Biochemist: The target is a Bacillus cytoplasmic protein: MNFKDYKVCHIYGQQMWHDQAIIIGNKEGLEQLRDMIDLALNENQSEDVFFPVDFEGYTLKIMCVEDDDKLEHLSLPYYDENYYTKSDDEISPENILKKST

The starting antibody Fv, with heavy (HC) and light (LC) chains each numbered sequentially: VH: DVQLQESGPSLVKPSQTLSLTCSVTGDSIEPGVWSWIRKFPGNRLEYMGYVLAGDKTKYNPSLKSRISITRDTSKNQYYLDLNSVTTEDTATYYCANFFLDYWGQGTLVTVSA VL: DIVLTQSPATLSVTPGNSVSLSCRASQSVFSNLHWYQQKSHESPRLLIKYADKLESGIPSRFRGRGRGTRFRLSINSVETEDFGMYFCQQSIKAIRTFGGGTKLEIK

Folding the sequences together gives this model.
Amino acid sequence: MNFKDYKVCHIYGQQMWHDQAIIIGNKEGLEQLRDMIDLALNENQSEDVFFPVDFEGYTLKIMCVEDDDKLEHLSLPYYDENYYTKSDDEISPENILKKST
Amino acid sequence: DVQLQESGPSLVKPSQTLSLTCSVTGDSIEPGVWSWIRKFPGNRLEYMGYVLAGDKTKYNPSLKSRISITRDTSKNQYYLDLNSVTTEDTATYYCANFFLDYWGQGTLVTVSA
Amino acid sequence: DIVLTQSPATLSVTPGNSVSLSCRASQSVFSNLHWYQQKSHESPRLLIKYADKLESGIPSRFRGRGRGTRFRLSINSVETEDFGMYFCQQSIKAIRTFGGGTKLEIK
């Protein structure tokens, strides 16, 4: 596989409380991530397709949320099945940028 | 050596659905991201959208809910449906890969009564 | 949306002379700017990717430069096969946009 012509980026998310999250990519893939973070900082969000080494593309969305109340209620990226109780005011990632009223 | 080829009708009546097929040879469409672009009279190019694995799509907001891009990996084809066309949809339609370094030859679709 | 403004709209040149085409973005696209050539009755052909990287098979007389909002495509010693339309294209946003094009024609 010739990766010099492709931007490659893997994102391994935190699965459980205190788990490591890992981002691995080639230079070009990490540059794409940097550019999209910068765009989200300027426009509150960015979205594009990223590629793992098997080239099964995935969509990455980056959101910059400046509302501390929304952040306080953002659902956690990990889950404890034994003690998890869903809060009435919990905000899922897909809803974090929606207008509250 | 990836090759893309558009096919479909060259004339569509207003209010009908424009439907095009892109046939891909030389590589599988399953792992990739596949695009549609159109060129209006007067040389204006418009990126219409893409489809990727899991049939996920992203569409140009200018096309709103009129556009649908789908794929059939068993035939190594992907498709464009544009609903409720008007004469302003007259254009040359191209299929292309995500990086826009492989393009089909284009097909002129005229929308006329 | 990111608007790409190309200038000039038409550029007349005698073969053998050199030219430079301009593309300005309405906001920074960093290095995510690409150049295409399109001749009559042909599909677009990628010339330069990521501002300054020459695509495989493209003659070295083509050169791209720029970053941010200002980009240029240079053609040293224009040849007769170079006449046609040239477009810039941004890839920082998921919905790509193209410039309005520069027509390169024989003087």

Structural biologist: All structures and outcomes here are computed predictions, with no binding measured.

Biochemist: What happens with HC E30D/Y50H and LC F30P/A94L?

Structural biologist: That gives a poorer predicted binder. In the parent sequence, HC Y50 rests against target V49, and LC F30 against target D35 and D38. Losing both large rings may cost packing, but the candidate has no reliable placement to examine.

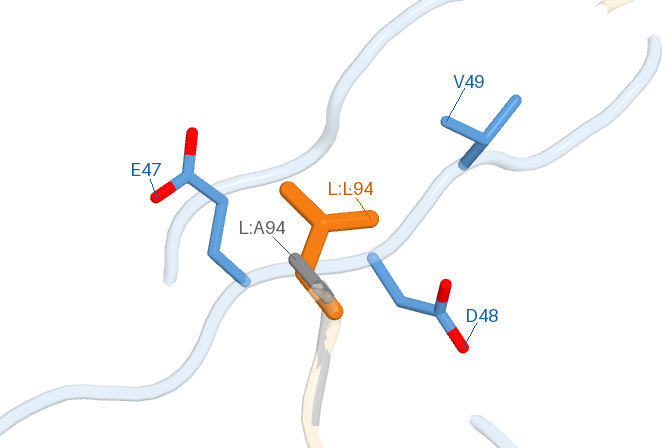
LC A94L beside target E47, D48 and V49, with the old side chain gray, the new orange and target residues blue. The close-ups each come from a single predicted structure, whose polar contacts are dashed; the text counts only contacts that most of the models share.

Biochemist: And HC F98L/F99W with LC F30E?

Structural biologist: Also a poorer predicted binder, with an uncertain pose. HC F98 originally covers target V49 and F51, while HC F99 meets target Y6 and F51. Resizing them could spoil that fit, and LC E30 would bring negative charge toward two target aspartates.

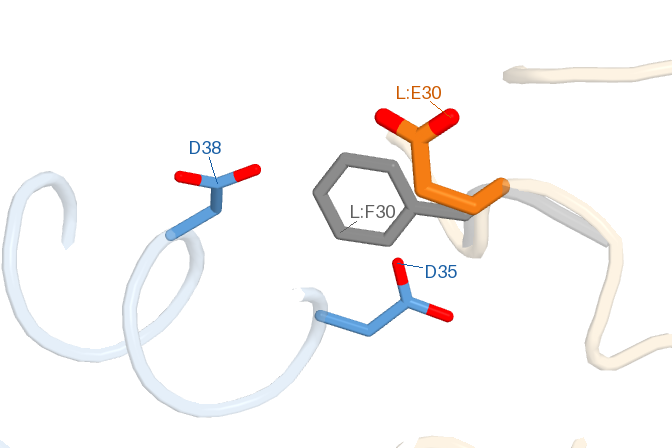
LC F30E, overlaid on the parent pose, near target D35 and D38.

Biochemist: What about HC E30L/Y50M/L52D with LC I92T?

Structural biologist: The result is a poorer predicted binder. HC Y50 and L52 both lie against target V49 in the parent sequence, and LC I92 against target D35. Aspartate seems ill-suited to a nonpolar valine, though the new contacts are unresolved.

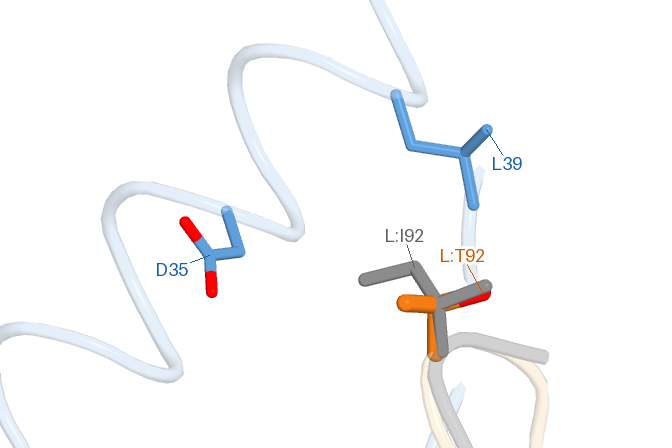
LC I92T, overlaid on the parent pose, near target D35 and L39.

Biochemist: How does HC P31A/K56E with LC I92L fare?

Structural biologist: Predicted binding is about the same, so the parent sequence stays. In a shifted pose, HC A31 meets target E56, HC E56 hydrogen-bonds to target T59 where lysine had no steady partner, and LC L92 reaches target L39 as well as D35. These added contacts bring no clear benefit.

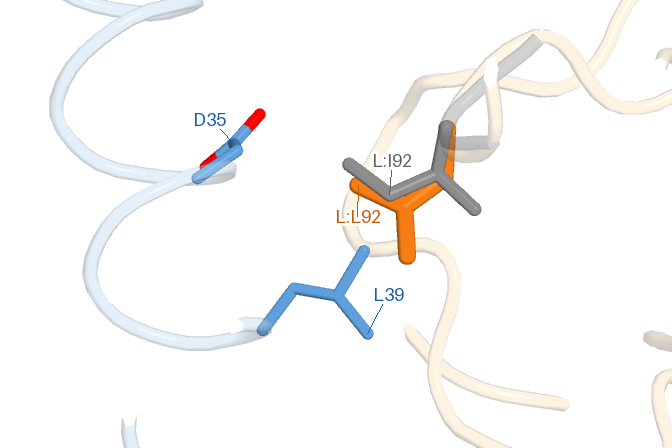
LC I92L beside target D35 and L39.

Biochemist: And HC Y50L with LC S91Y/R96K?

Structural biologist: This candidate is a poorer predicted binder and cannot be placed confidently. LC R96 originally forms a salt bridge with target D48, which LC S91 grazes. Lysine keeps the charge but lacks arginine's broad hydrogen-bonding group, and tyrosine might crowd the pair.

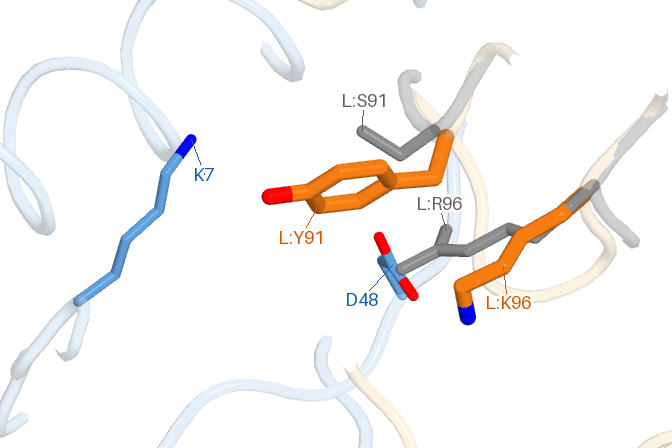
LC S91Y/R96K, overlaid on the parent pose, near target K7 and D48.

Biochemist: What does LC K49Y/Y50D/A94F do?

Structural biologist: It makes a better predicted binder, which becomes the parent sequence. LC 49 gives up its salt bridge to target D5, while LC 50 trades packing against target K7 for a salt bridge with it. LC F94 lies across target E47 and D48, which alanine hardly reached. The pose shifts, also bringing HC P31 against target F55. Charge pairing and added surface may both help.

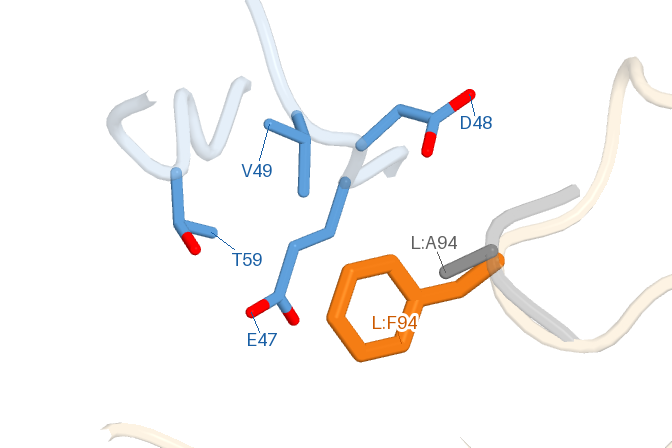
LC A94F beside target E47, D48, V49 and T59.

Biochemist: Next, HC D101V with LC F30Y/K53R?

Structural biologist: A better predicted binder, and all three replacements carry forward. HC V101 removes a negative charge near target D5. LC R53 forms a salt bridge with target E28, which lysine only brushed, and LC Y30 keeps the packing against target D35 and D38. Elsewhere, HC D27 pairs with target K4, HC F99 gains target F3 and LC Y49 meets target Y6, although LC D50 loses its bridge. Improved electrostatics is a plausible explanation.

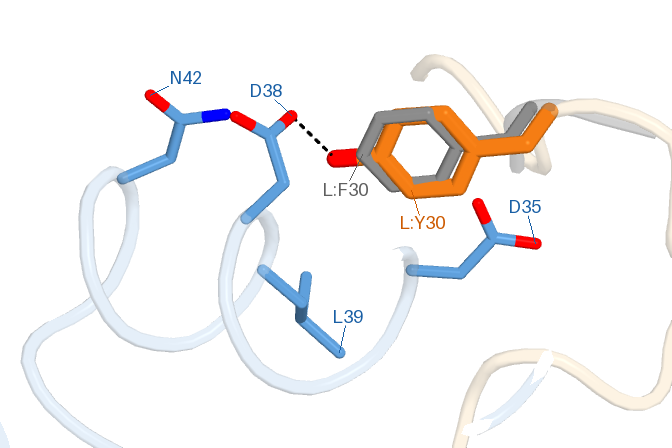
LC F30Y beside target D35, D38, L39 and N42.

Biochemist: How about HC Y50I with LC S31K/I92L?

Structural biologist: It is a much poorer predicted binder. In the parent sequence, HC Y50 contacts target V49, LC I92 contacts target D35, and LC S31 has no steady partner. Without a trustworthy new pose, the cause is unclear.

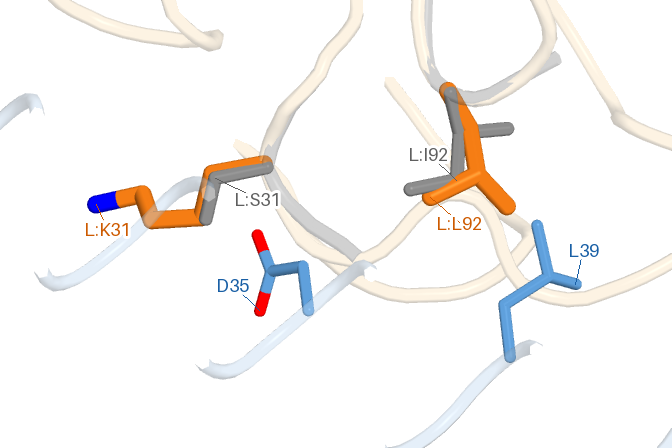
LC S31K/I92L, overlaid on the parent pose, near target D35 and L39.

Biochemist: And HC F99D with LC I92V/F94G?

Structural biologist: Again a far poorer predicted binder. HC F99 sits among four target aromatics: F3, Y6, F51 and F55. Aspartate keeps only F3 of these, while contacting target K4 and hydrogen-bonding to its backbone. LC V92 loses the packing against target D35, and LC 94 makes only glancing contact either way. Putting a charge in the aromatic cluster is the likeliest cost.

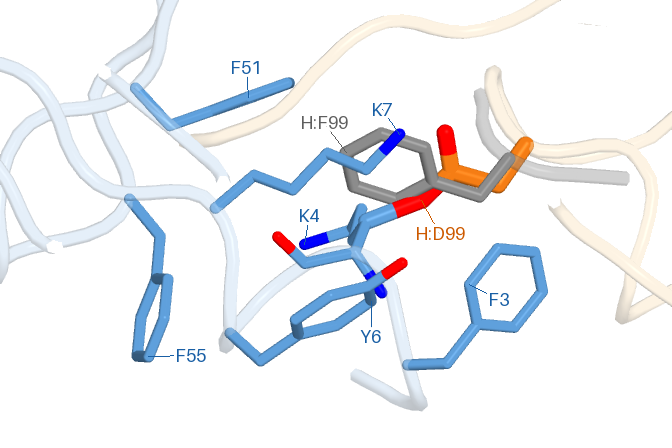
HC F99D with target F3, K4, Y6, K7, F51 and F55.

Biochemist: What comes of HC Y50I/A53P/F98P with LC I92Y?

Structural biologist: A much poorer predicted binder, docked differently. HC 50 leaves target V49, and HC 98 leaves target V49 and F51, both landing on target F55. LC 92 moves from target D35 to V49 and G57. Proline removes the ring at HC 98 and restricts the backbone, which may undermine the earlier arrangement.

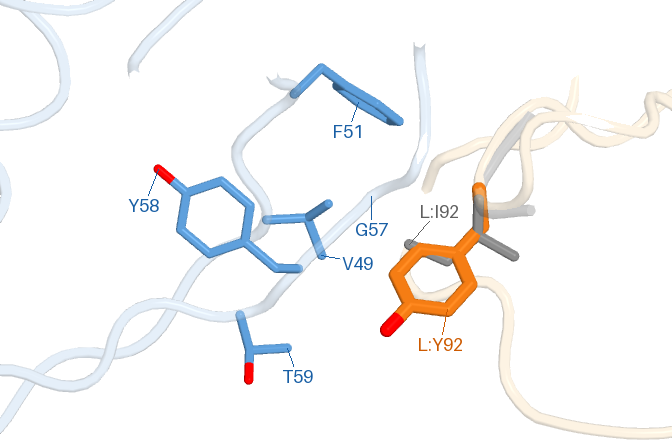
LC I92Y, with the old binder overlaid on the new pose, near target V49, F51 and G57.

Biochemist: And HC Y102F with LC Y30S/I92T/R96K?

Structural biologist: This too is a far poorer predicted binder, with no dependable pose. HC Y102 originally touches target F3, while the three LC residues engage target D35, D38 and D48 between them. Smaller side chains at LC 30 and 92 probably leave the target helix less covered.

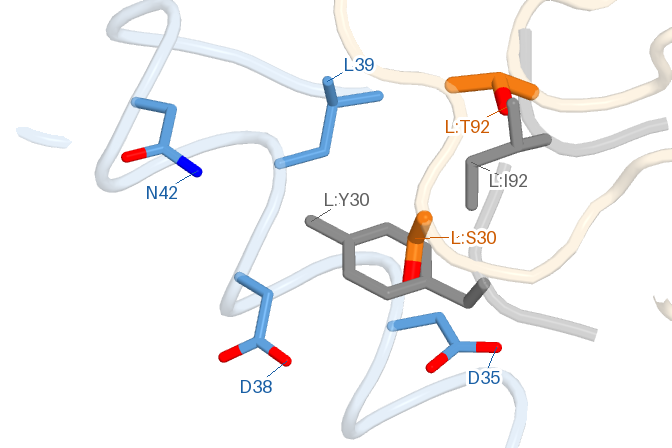
LC Y30S/I92T with target D35, D38, L39 and N42.

Biochemist: What about HC E30Y/Y50I/K56D with LC I92L?

Structural biologist: That candidate is a better predicted binder and takes over as the parent sequence. HC E30 sat near the like-charged target E56; tyrosine instead packs against it and hydrogen-bonds to it, plausibly turning repulsion into attraction. LC L92 adds target L39 to its D35 contact, and LC F94 settles onto target D48. HC I50 now only skims target V49, and HC 56 still lacks a steady partner. HC Y50I and LC I92L fared badly alongside LC S31K, which casts suspicion on that lysine, though the other replacements here could be compensating.

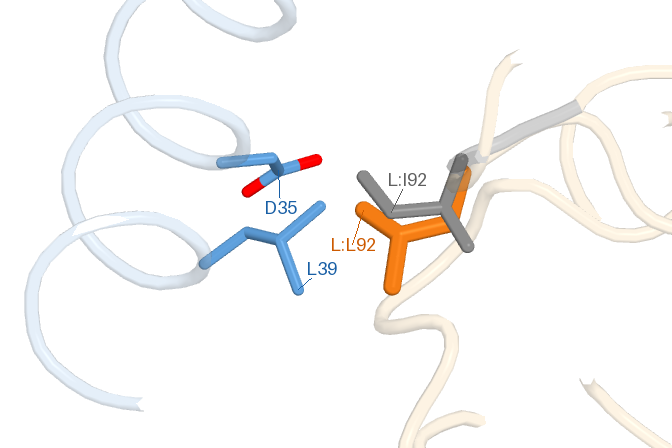
LC I92L next to target D35 and L39.

Biochemist: How does HC A53V with LC N32I/R53Q compare?

Structural biologist: It is a much poorer predicted binder. LC 32 loses its hydrogen bond to target D35, and LC 53 its salt bridge to target E28. The antibody binds in another orientation in the model, with LC I32 on target V49 and F51, suggesting those polar links help position it.

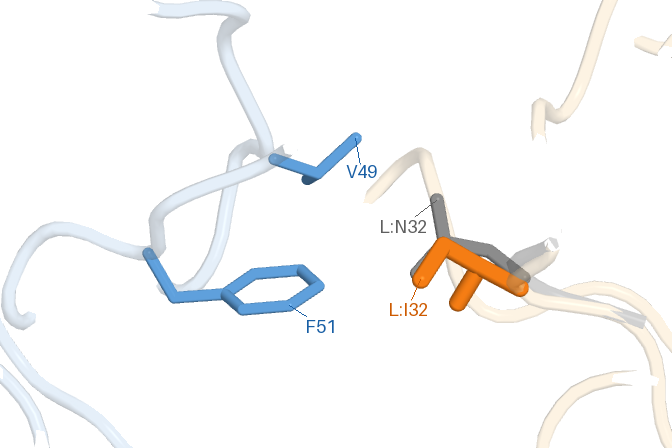
LC N32I, with the old binder overlaid on the new pose, near target V49 and F51.

Biochemist: And HC G32I/V33Y/F99M with LC Y30V?

Structural biologist: A far poorer predicted binder results. HC M99 merely grazes target F51, where phenylalanine engaged four rings. As the pose shifts, HC 33 moves from target F51 to G57, LC V30 keeps target D35 but loses D38, and HC Y30 parts from target E56. Lost aromatic packing probably contributes.

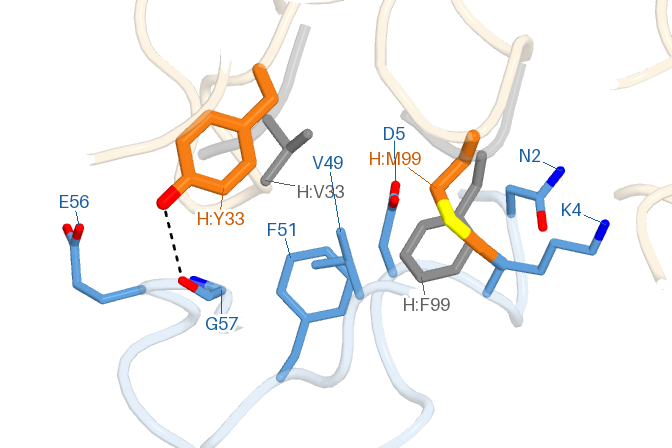
HC V33Y/F99M with target residues including V49, F51, E56 and G57.

Biochemist: What happens with HC I50L/N97V/F99L?

Structural biologist: It yields a much poorer predicted binder. HC L99 contacts target V49 and F51, giving up F3, Y6 and F55. HC 50 remains marginal, and HC 97 loses a faint touch on target F3. The links from HC D27 to target K4 and HC Y30 to target E56 also disappear. Hydrophobicity alone seems insufficient at HC 99.

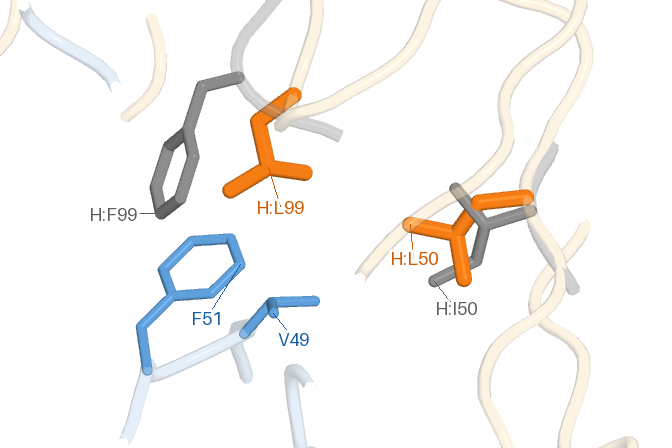
HC I50L/F99L, with the old binder overlaid on the new pose, near target V49 and F51.

Biochemist: Which design comes out best overall?

Structural biologist: The one carrying HC E30Y/Y50I/K56D/D101V and LC F30Y/K49Y/Y50D/K53R/I92L/A94F. It is a far better predicted binder than the start, with moderate confidence in its modelled interface.

Its sequence: VH: DVQLQESGPSLVKPSQTLSLTCSVTGDSIYPGVWSWIRKFPGNRLEYMGIVLAGDDTKYNPSLKSRISITRDTSKNQYYLDLNSVTTEDTATYYCANFFLVYWGQGTLVTVSA VL: DIVLTQSPATLSVTPGNSVSLSCRASQSVYSNLHWYQQKSHESPRLLIYDADRLESGIPSRFRGRGRGTRFRLSINSVETEDFGMYFCQQSLKFIRTFGGGTKLEIK

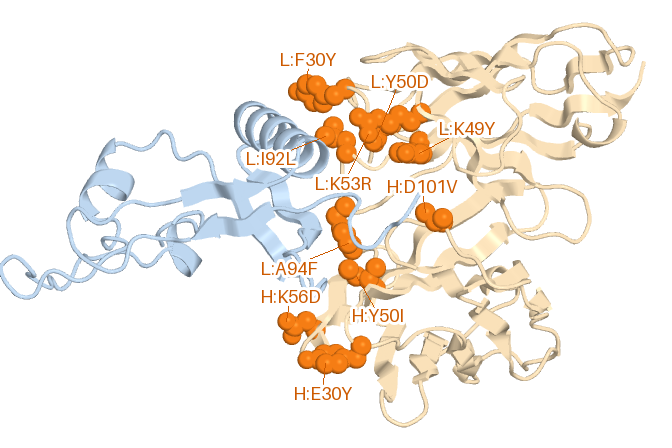
The whole final complex, with the target pale blue, the binder pale orange and side chains differing from the start as orange spheres.

Biochemist: So what does this target want from a binder?

Structural biologist: The predictions favor aromatic packing flanked by matched polar contacts, although replacements come in groups, so individual roles are inferred. Phenylalanines at HC 98 and 99 cover the target's nonpolar patch of F3, Y6, V49, F51 and F55. Along the target helix bearing D35, D38 and L39, the favored residues are an aromatic at LC 30, a hydrogen-bonding asparagine at LC 32, and leucine or isoleucine at LC 92.

Positive side chains at HC 58 and LC 53, 93 and 96 pair with target E47, E28, E43 and D48, respectively. Neutral residues, tyrosine at HC 30 and valine at HC 101, appear preferable to acids facing target E56 and D5. The predictions argue against replacing either central phenylalanine, shrinking LC 30 or 92, or disturbing the polar anchors at LC 32 and 96.